A phenylalanine on a helix stood out at this site on the target, a DUF3717 domain-containing protein from Pseudomonadota. The site also held asparagines, charged residues and a loop bearing valine and leucine. The binder was an antibody Fv.

Target sequence: MNETVYSIEKIERAVNYWRGVEGPHDGVSLGETASRLANVYGNMIFTHEAVIAARDLDQALIGKIELAIKQQSLPLL

Starting design: VH: EVQLVESGGGLVQPGGSLRLSCAASGFTFSNYFMSWVRQAPGKGLEWVATINDDGSNIYYLDSVKGRFTISRDSSKNTLYLQMNSLRAEDTAVYYCAPVNIFDIGYWGQGTLVTVSS VL: DIQMTQSPSSLSASVGDRVTITCKASQNIRKYLAWYQQKPGKAPKTLIYLSSDLATGVPSRFSGSGSGTDFTLTISSLQPEDFATYFCLQLYSPPLTFGQGTKVEIK

Structure prediction before any mutation:
Amino acid sequence: MNETVYSIEKIERAVNYWRGVEGPHDGVSLGETASRLANVYGNMIFTHEAVIAARDLDQALIGKIELAIKQQSLPLL
Amino acid sequence: EVQLVESGGGLVQPGGSLRLSCAASGFTFSNYFMSWVRQAPGKGLEWVATINDDGSNIYYLDSVKGRFTISRDSSKNTLYLQMNSLRAEDTAVYYCAPVNIFDIGYWGQGTLVTVSS
Amino acid sequence: DIQMTQSPSSLSASVGDRVTITCKASQNIRKYLAWYQQKPGKAPKTLIYLSSDLATGVPSRFSGSGSGTDFTLTISSLQPEDFATYFCLQLYSPPLTFGQGTKVEIK
Repeated sequence: MNETVYSIEKIERAVNYWRGVEGPHDGVSLGETASRLANVYGNMIFTHEAVIAARDLDQALIGKIELAIKQQSLPLL
Repeated sequence: EVQLVESGGGLVQPGGSLRLSCAASGFTFSNYFMSWVRQAPGKGLEWVATINDDGSNIYYLDSVKGRFTISRDSSKNTLYLQMNSLRAEDTAVYYCAPVNIFDIGYWGQGTLVTVSS
Repeated sequence: DIQMTQSPSSLSASVGDRVTITCKASQNIRKYLAWYQQKPGKAPKTLIYLSSDLATGVPSRFSGSGSGTDFTLTISSLQPEDFATYFCLQLYSPPLTFGQGTKVEIK
């Protein structure tokens, strides 16, 4: 079975996308989705992981990553 | 309102132990990495340890590795630092704070640890 | 490990002065730098994150700039309440490391 993987660069881009969408939250610099993705990114940094398998992420986060990738790929208006 | 209250500091002899606690409220504790940062009297800030959101990854300053243990209990919204084999250079105010890749967020008031003969 | 070299270590300035504090990273940290203010007897407070983004509630006289290795905190018109020590922090790569601090005295 082929498994989707996300590179650390793609996770970083997803963090920055959702940071832009959500803005600051709860007196910290990140909103809910950006915070959860920043946790994924931080774990990859600390464990020296260049990729993460989609099966290791919850379904809600996978949807958020895929939405971020899709929005960054849309044509200029 | 975000609150972080550190406790458990005090005077201890070299080689002794202390357990610090940090009670958190006003934010979703389980969504954040948590860190301990210390400041020796009259000195700068030094990162000590970080524990990730579910406790599965833990990182230490090299000089405390093997002596200090960071832990969290999300059912109590509490962060801990068990400090063993304390040395004079561990004397500092210890702060707890949520952290992410962009900043260390709200900081507690700190609790003073003094290691002296 | 990434060292953060902050300058100056201290300064004295008058109310209304423009104050500039710099941090230099030993390696490229892109924009993953934050600035903190600490008043005597208090915990640090975030001023700037991601090099240039102003934290909520921080007065607009504070600004940050820089990317890569060279970063600047600027206070455009120093106020009496700005008497404090200022720290930079890199969050690009563990271990997390602070600059040594800059003490700003109002005189």

All structures and binding outcomes here were computed, and none was measured. Binder residues carry VH or VL and are numbered sequentially along each chain; residues without a chain label are the target's. Each step modified the parent, the best design up to then.

## Step 1: VH T50→I/D53→Q

VH T50 grazed the target's F46, while VH D53 lay against N39 and hydrogen-bonded to it. In this binder, the swaps were predicted to reduce binding, and the parent stayed. No reliable pose emerged, so contacts could not explain the loss.

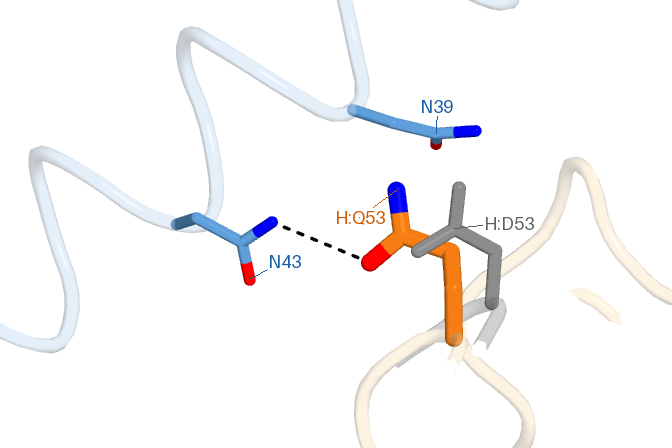
VH D53→Q near N39 and N43, with the old side chain gray, the new one orange and target residues blue. Each close-up shows one of several predicted models, with close polar atoms joined by dashes; a bond that most other predictions lack is treated as absent in the text.

## Step 2: VH Y59→N/I101→S

VH Y59 rested on F46, and VH I101 on Y41. Given these swaps, predicted binding dropped, and neither was kept. The variant could not be placed with confidence, but small polar side chains plausibly covered the two target rings less well.

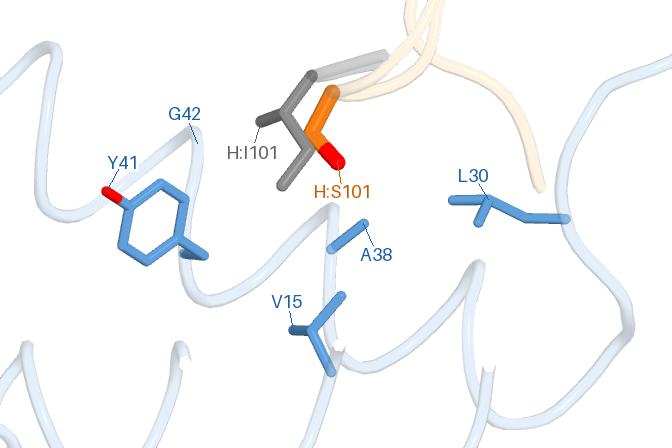
VH I101→S, overlaid on the parent's pose, near target V15, A38 and Y41.

## Step 3: VH D103→N/VL L50→V

VH D103 hydrogen-bonded to S29, and VL L50 only brushed R19. With both swaps made, the parent was outperformed in the predictions, and the variant replaced it. VH N103 had just a faint contact with V28, while VL V50 settled against R19. Valine may have fitted the arginine better, or shedding a charge beside the loop may have helped.

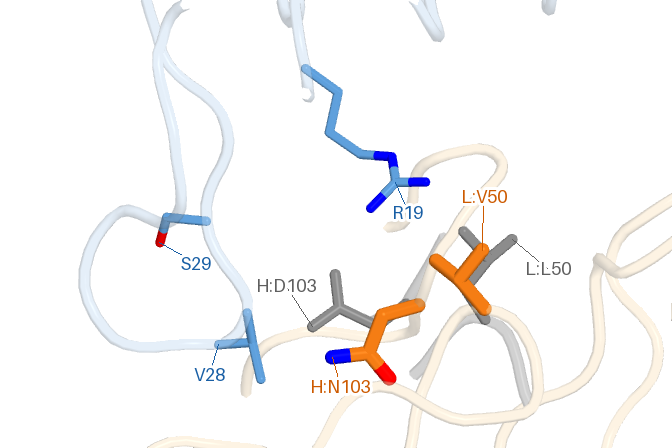
VH D103→N/VL L50→V with target R19, V28 and S29.

## Step 4: VH F33→L/VL Y49→K

VH F33 spanned N39, G42, N43 and F46, and the framework residue VL Y49 met G27. The pair was predicted to reduce binding sharply and was discarded. There was no trustworthy pose. Leucine may have failed to replace a flat ring over the helix's glycine, or lysine may have suited the loop poorly.

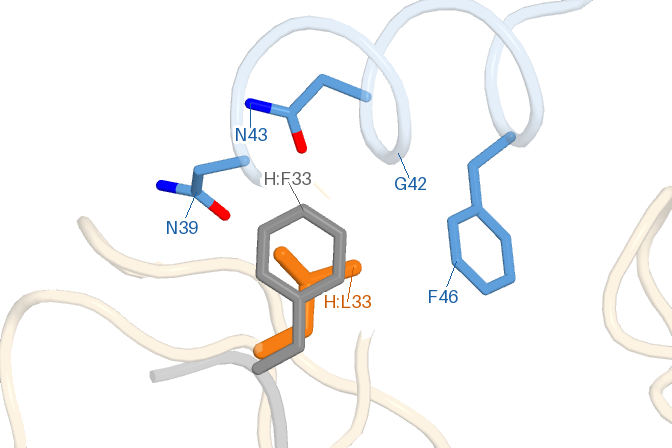
VH F33→L with target N39, G42, N43 and F46.

## Step 5: VH N100→Q/N103→D

VH N100 lightly touched V28 and L30, and VH N103 skimmed V28. Modelled binding fell with these swaps, so the parent stood. VH Q100 lay against L30 and hydrogen-bonded to S35, and VH Y106 gained contact with G27, but VH D103 found no steady partner. The cost of an unpaired charge may have outweighed the added contacts, though neither swap was tried alone.

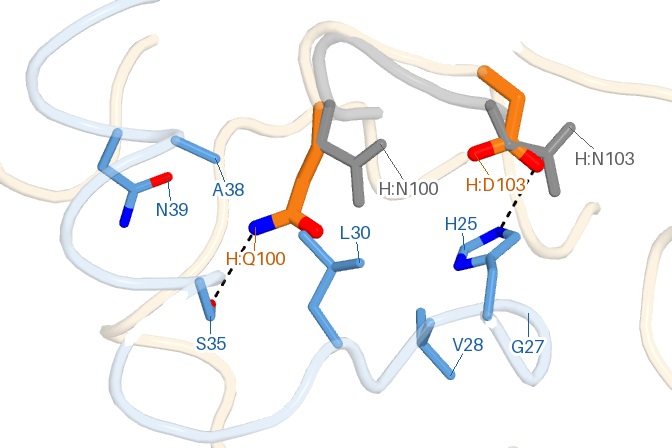
VH N100→Q/N103→D near target G27, V28, L30 and S35.

## Step 6: VH G105→Y/VL A55→V

VH G105 scarcely reached V28, and VL A55 grazed G27. Had these swaps gone ahead, the parent would have been roughly matched in predicted binding; it was retained. VH Y105 covered V28, S29 and L30, and VL V55 met V28. The contacts did not explain why this extra coverage brought no gain.

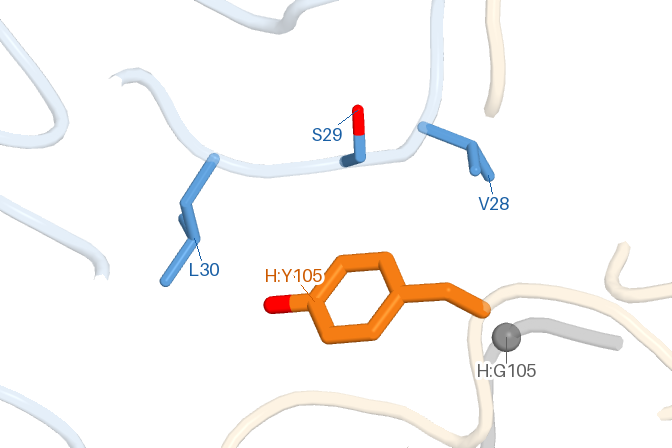
VH G105→Y with target V28, S29 and L30.

## Step 7: VH D53→E

VH D53 still sat against N39 and hydrogen-bonded to it. In this binder, the swap boosted predicted binding and was carried forward. VH E53 stayed against N39 but made its hydrogen bond to N43. The extra methylene probably let the carboxylate reach the next helical turn while the side chain still covered the first asparagine.

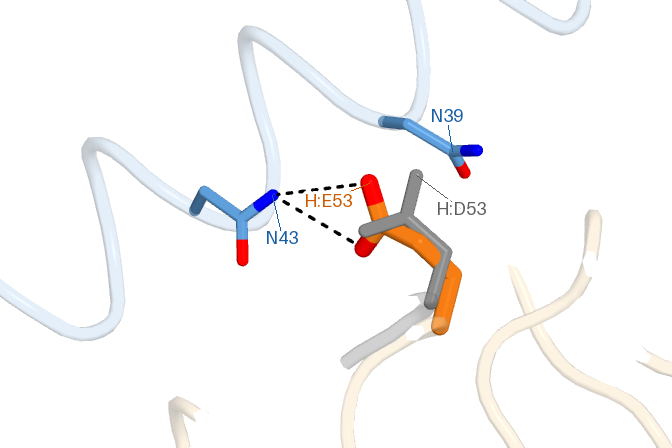
VH D53→E with target N39 and N43.

## Step 8: VH I101→V

VH I101 contacted V15 and Y41. Given the swap, computed binding stayed about level, and the parent remained. VH V101 kept Y41 but lost V15, and VH N57 came away from F46. Isoleucine's extra carbon and its reach to V15 appeared dispensable.

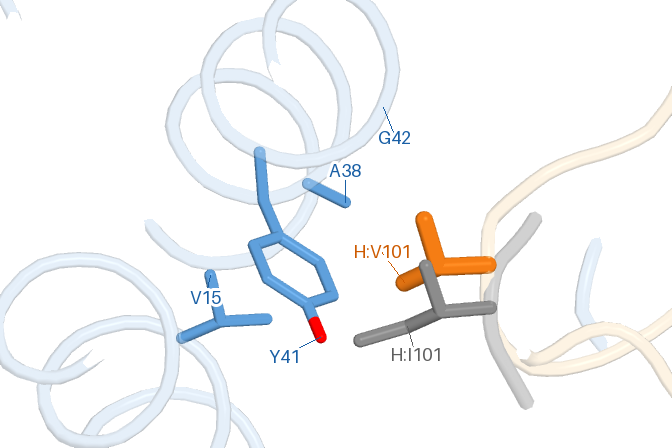
VH I101→V with target V15, A38, Y41 and G42.

## Step 9: VL P94→W

VL P94, in CDR-L3, nestled against I45 and F46. Set against this variant, the parent was predicted to be the better binder and was kept. VL W94 touched the same two residues, while VH I101 lost V15. That contact had seemed unimportant in step 8, so added bulk or the loss of proline's backbone rigidity was the likelier cause.

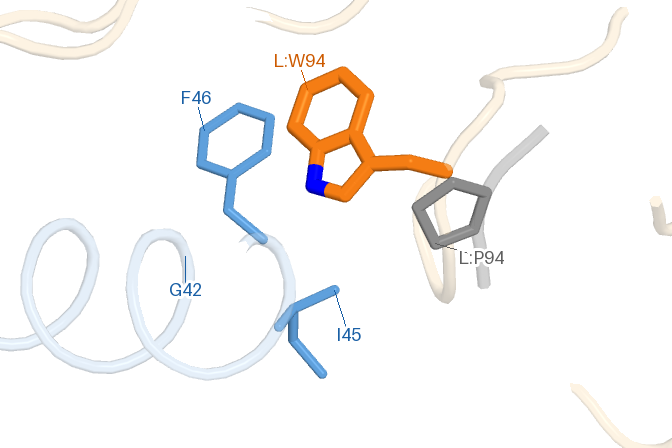
VL P94→W with target G42, I45 and F46.

## Step 10: VH E53→H/VL P94→F

VH E53 bridged N39 and N43, and VL P94 adjoined I45 and F46. Together the swaps greatly reduced predicted binding and were dropped. No dependable pose was found. An aromatic replacing the proline may again have fitted badly, and histidine may not have reproduced glutamate's hydrogen bond.

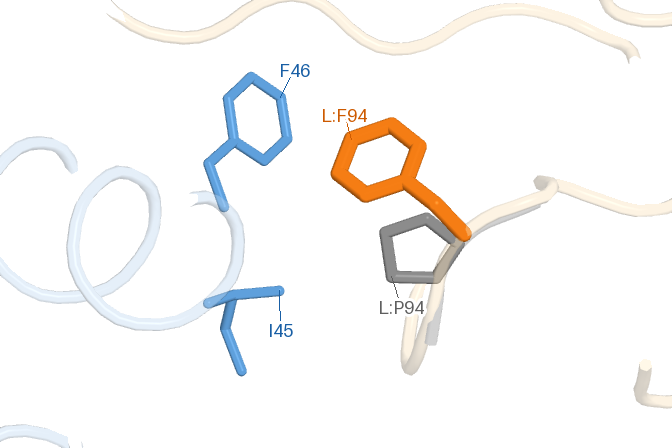
VL P94→F, overlaid on the parent's pose, with target I45 and F46.

## Step 11: VH Y32→Q/VL Y49→W

VH Y32 leaned on V28. VL Y49 lay along H25 and D26, hydrogen-bonding to the H25 backbone. With these swaps, predicted binding rose, and the variant became the parent.

VL W49 covered P24, V28 and L30, while VH Q32 merely brushed S35. VL T46 gained contact with V28 as VH P98 lost it, and VH I101 lost V15. The broad indole probably suited the loop's nonpolar side chains, although its contribution was not isolated.

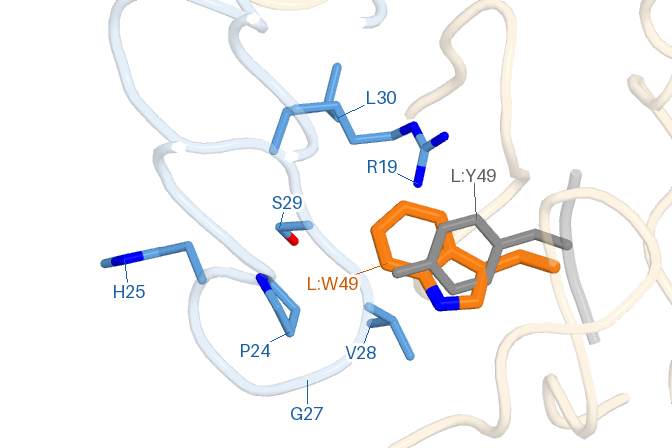
VL Y49→W near target P24, H25, V28 and L30.

## Step 12: VH F33→H/E53→Y

VH F33 lay across N39, G42, N43 and F46, and VH E53 engaged both asparagines. The parent was expected to bind far better than this variant and stayed in place. The new pose was uncertain. A smaller, more polar ring and a bulky replacement for glutamate could each have spoiled the fit to this helix.

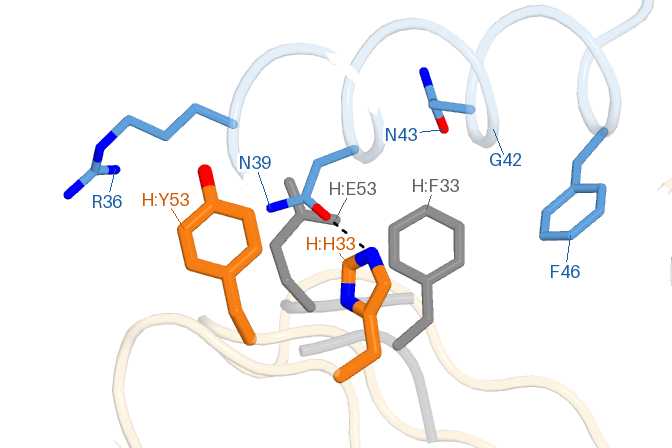
VH F33→H/E53→Y with target R36, N39, G42, N43 and F46.

## Step 13: VH N52→W/Y59→M

VH N52 hydrogen-bonded to N43 and touched both N43 and F46, while VH Y59 flanked F46. In this binder, the swaps cut predicted binding steeply and were not kept. Both new residues preserved those contacts, but VH F33 lost G42 and N43, and VH T50 lost F46. Tryptophan may have wedged its neighbours off the helix, though methionine could have contributed.

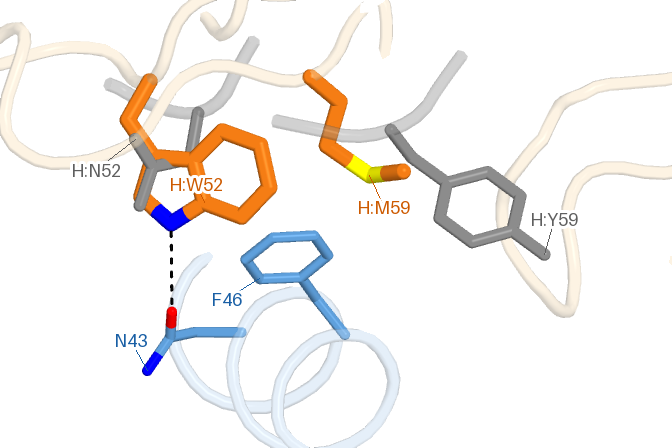
VH N52→W/Y59→M with target N43 and F46.

## Step 14: VH Y59→I/I101→V

VH Y59 bordered F46, and VH I101 bordered Y41. Given both swaps, modelled binding rose, making this the new parent. VH I59 and VH V101 kept the same partners. Valine alone had changed little on an earlier parent, hinting that isoleucine's fit against F46 mattered, alone or in combination. Unlike step 2, this pair kept both positions hydrophobic.

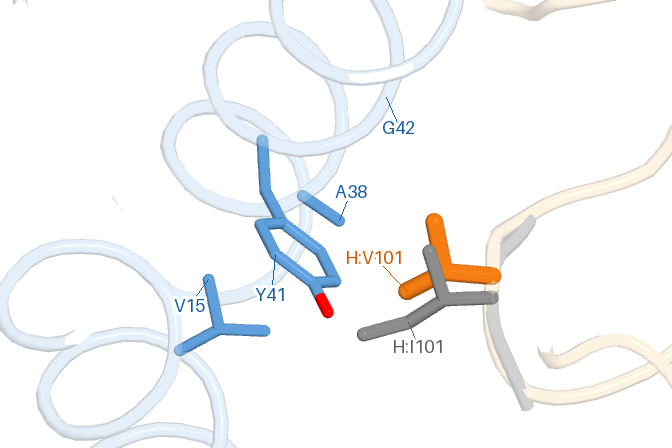
VH I101→V with target V15, A38, Y41 and G42.

## Step 15: VH E53→V/VL W49→Y

VH E53 touched N39 and hydrogen-bonded to N43, and VL W49 covered P24, V28 and L30. Against these swaps, the parent remained the better predicted binder and was retained. VH V53 hardly reached N39, and VL Y49 met only G27. VH F33 lost N43, VL T46 lost V28, and VL T56 traded its backbone hydrogen bond with G27 for contact with D26. The fit seemed to have loosened at both helix and loop.

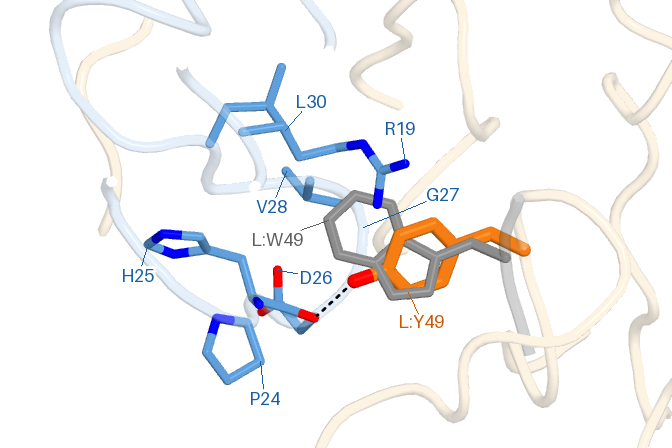
VL W49→Y near target P24, G27, V28 and L30.

## The resulting design

The best design came from step 14 and was predicted to bind far better than the start, with a confidently modelled interface. It carried VH Y32→Q/D53→E/Y59→I/I101→V/D103→N and VL Y49→W/L50→V.

Final sequence: VH: EVQLVESGGGLVQPGGSLRLSCAASGFTFSNQFMSWVRQAPGKGLEWVATINEDGSNIIYLDSVKGRFTISRDSSKNTLYLQMNSLRAEDTAVYYCAPVNVFNIGYWGQGTLVTVSS VL: DIQMTQSPSSLSASVGDRVTITCKASQNIRKYLAWYQQKPGKAPKTLIWVSSDLATGVPSRFSGSGSGTDFTLTISSLQPEDFATYFCLQLYSPPLTFGQGTKVEIK

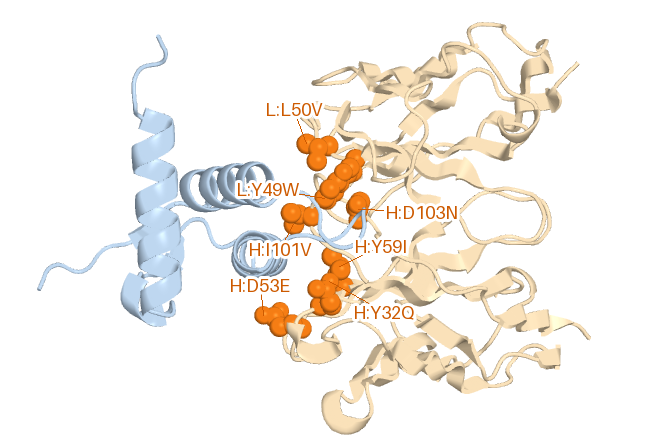
The whole final complex, with the target pale blue, the binder pale orange and side chains that differ from the start as orange spheres.

## What this target wanted

Along the helix from N39 to F46, the predictions favored a flat phenyl ring at VH 33 and hydrogen-bond partners for N43 at VH N52, VH E53 and VH N57. The glutamate was the only gain traced to a single swap. Compact hydrophobic side chains completed this patch: VH I59 at F46, VH V101 at Y41 and VL P94 at I45.

At the loop, the favored design placed VL W49 over P24, V28 and L30, and had a neutral residue at VH 103. VH F102 contacted V15, N16, R19 and L30, while VL R30 and VL D53 formed salt bridges with E12 and R19, respectively. Those three binder positions were never varied.

The predictions disfavored aromatics at VL 94 and, on evidence from paired swaps only, replacing VH F33, enlarging VH N52, losing the acid at VH 53, or putting small polar residues at VH 59 and VH 101. Extra contact with the loop did not by itself improve predicted binding.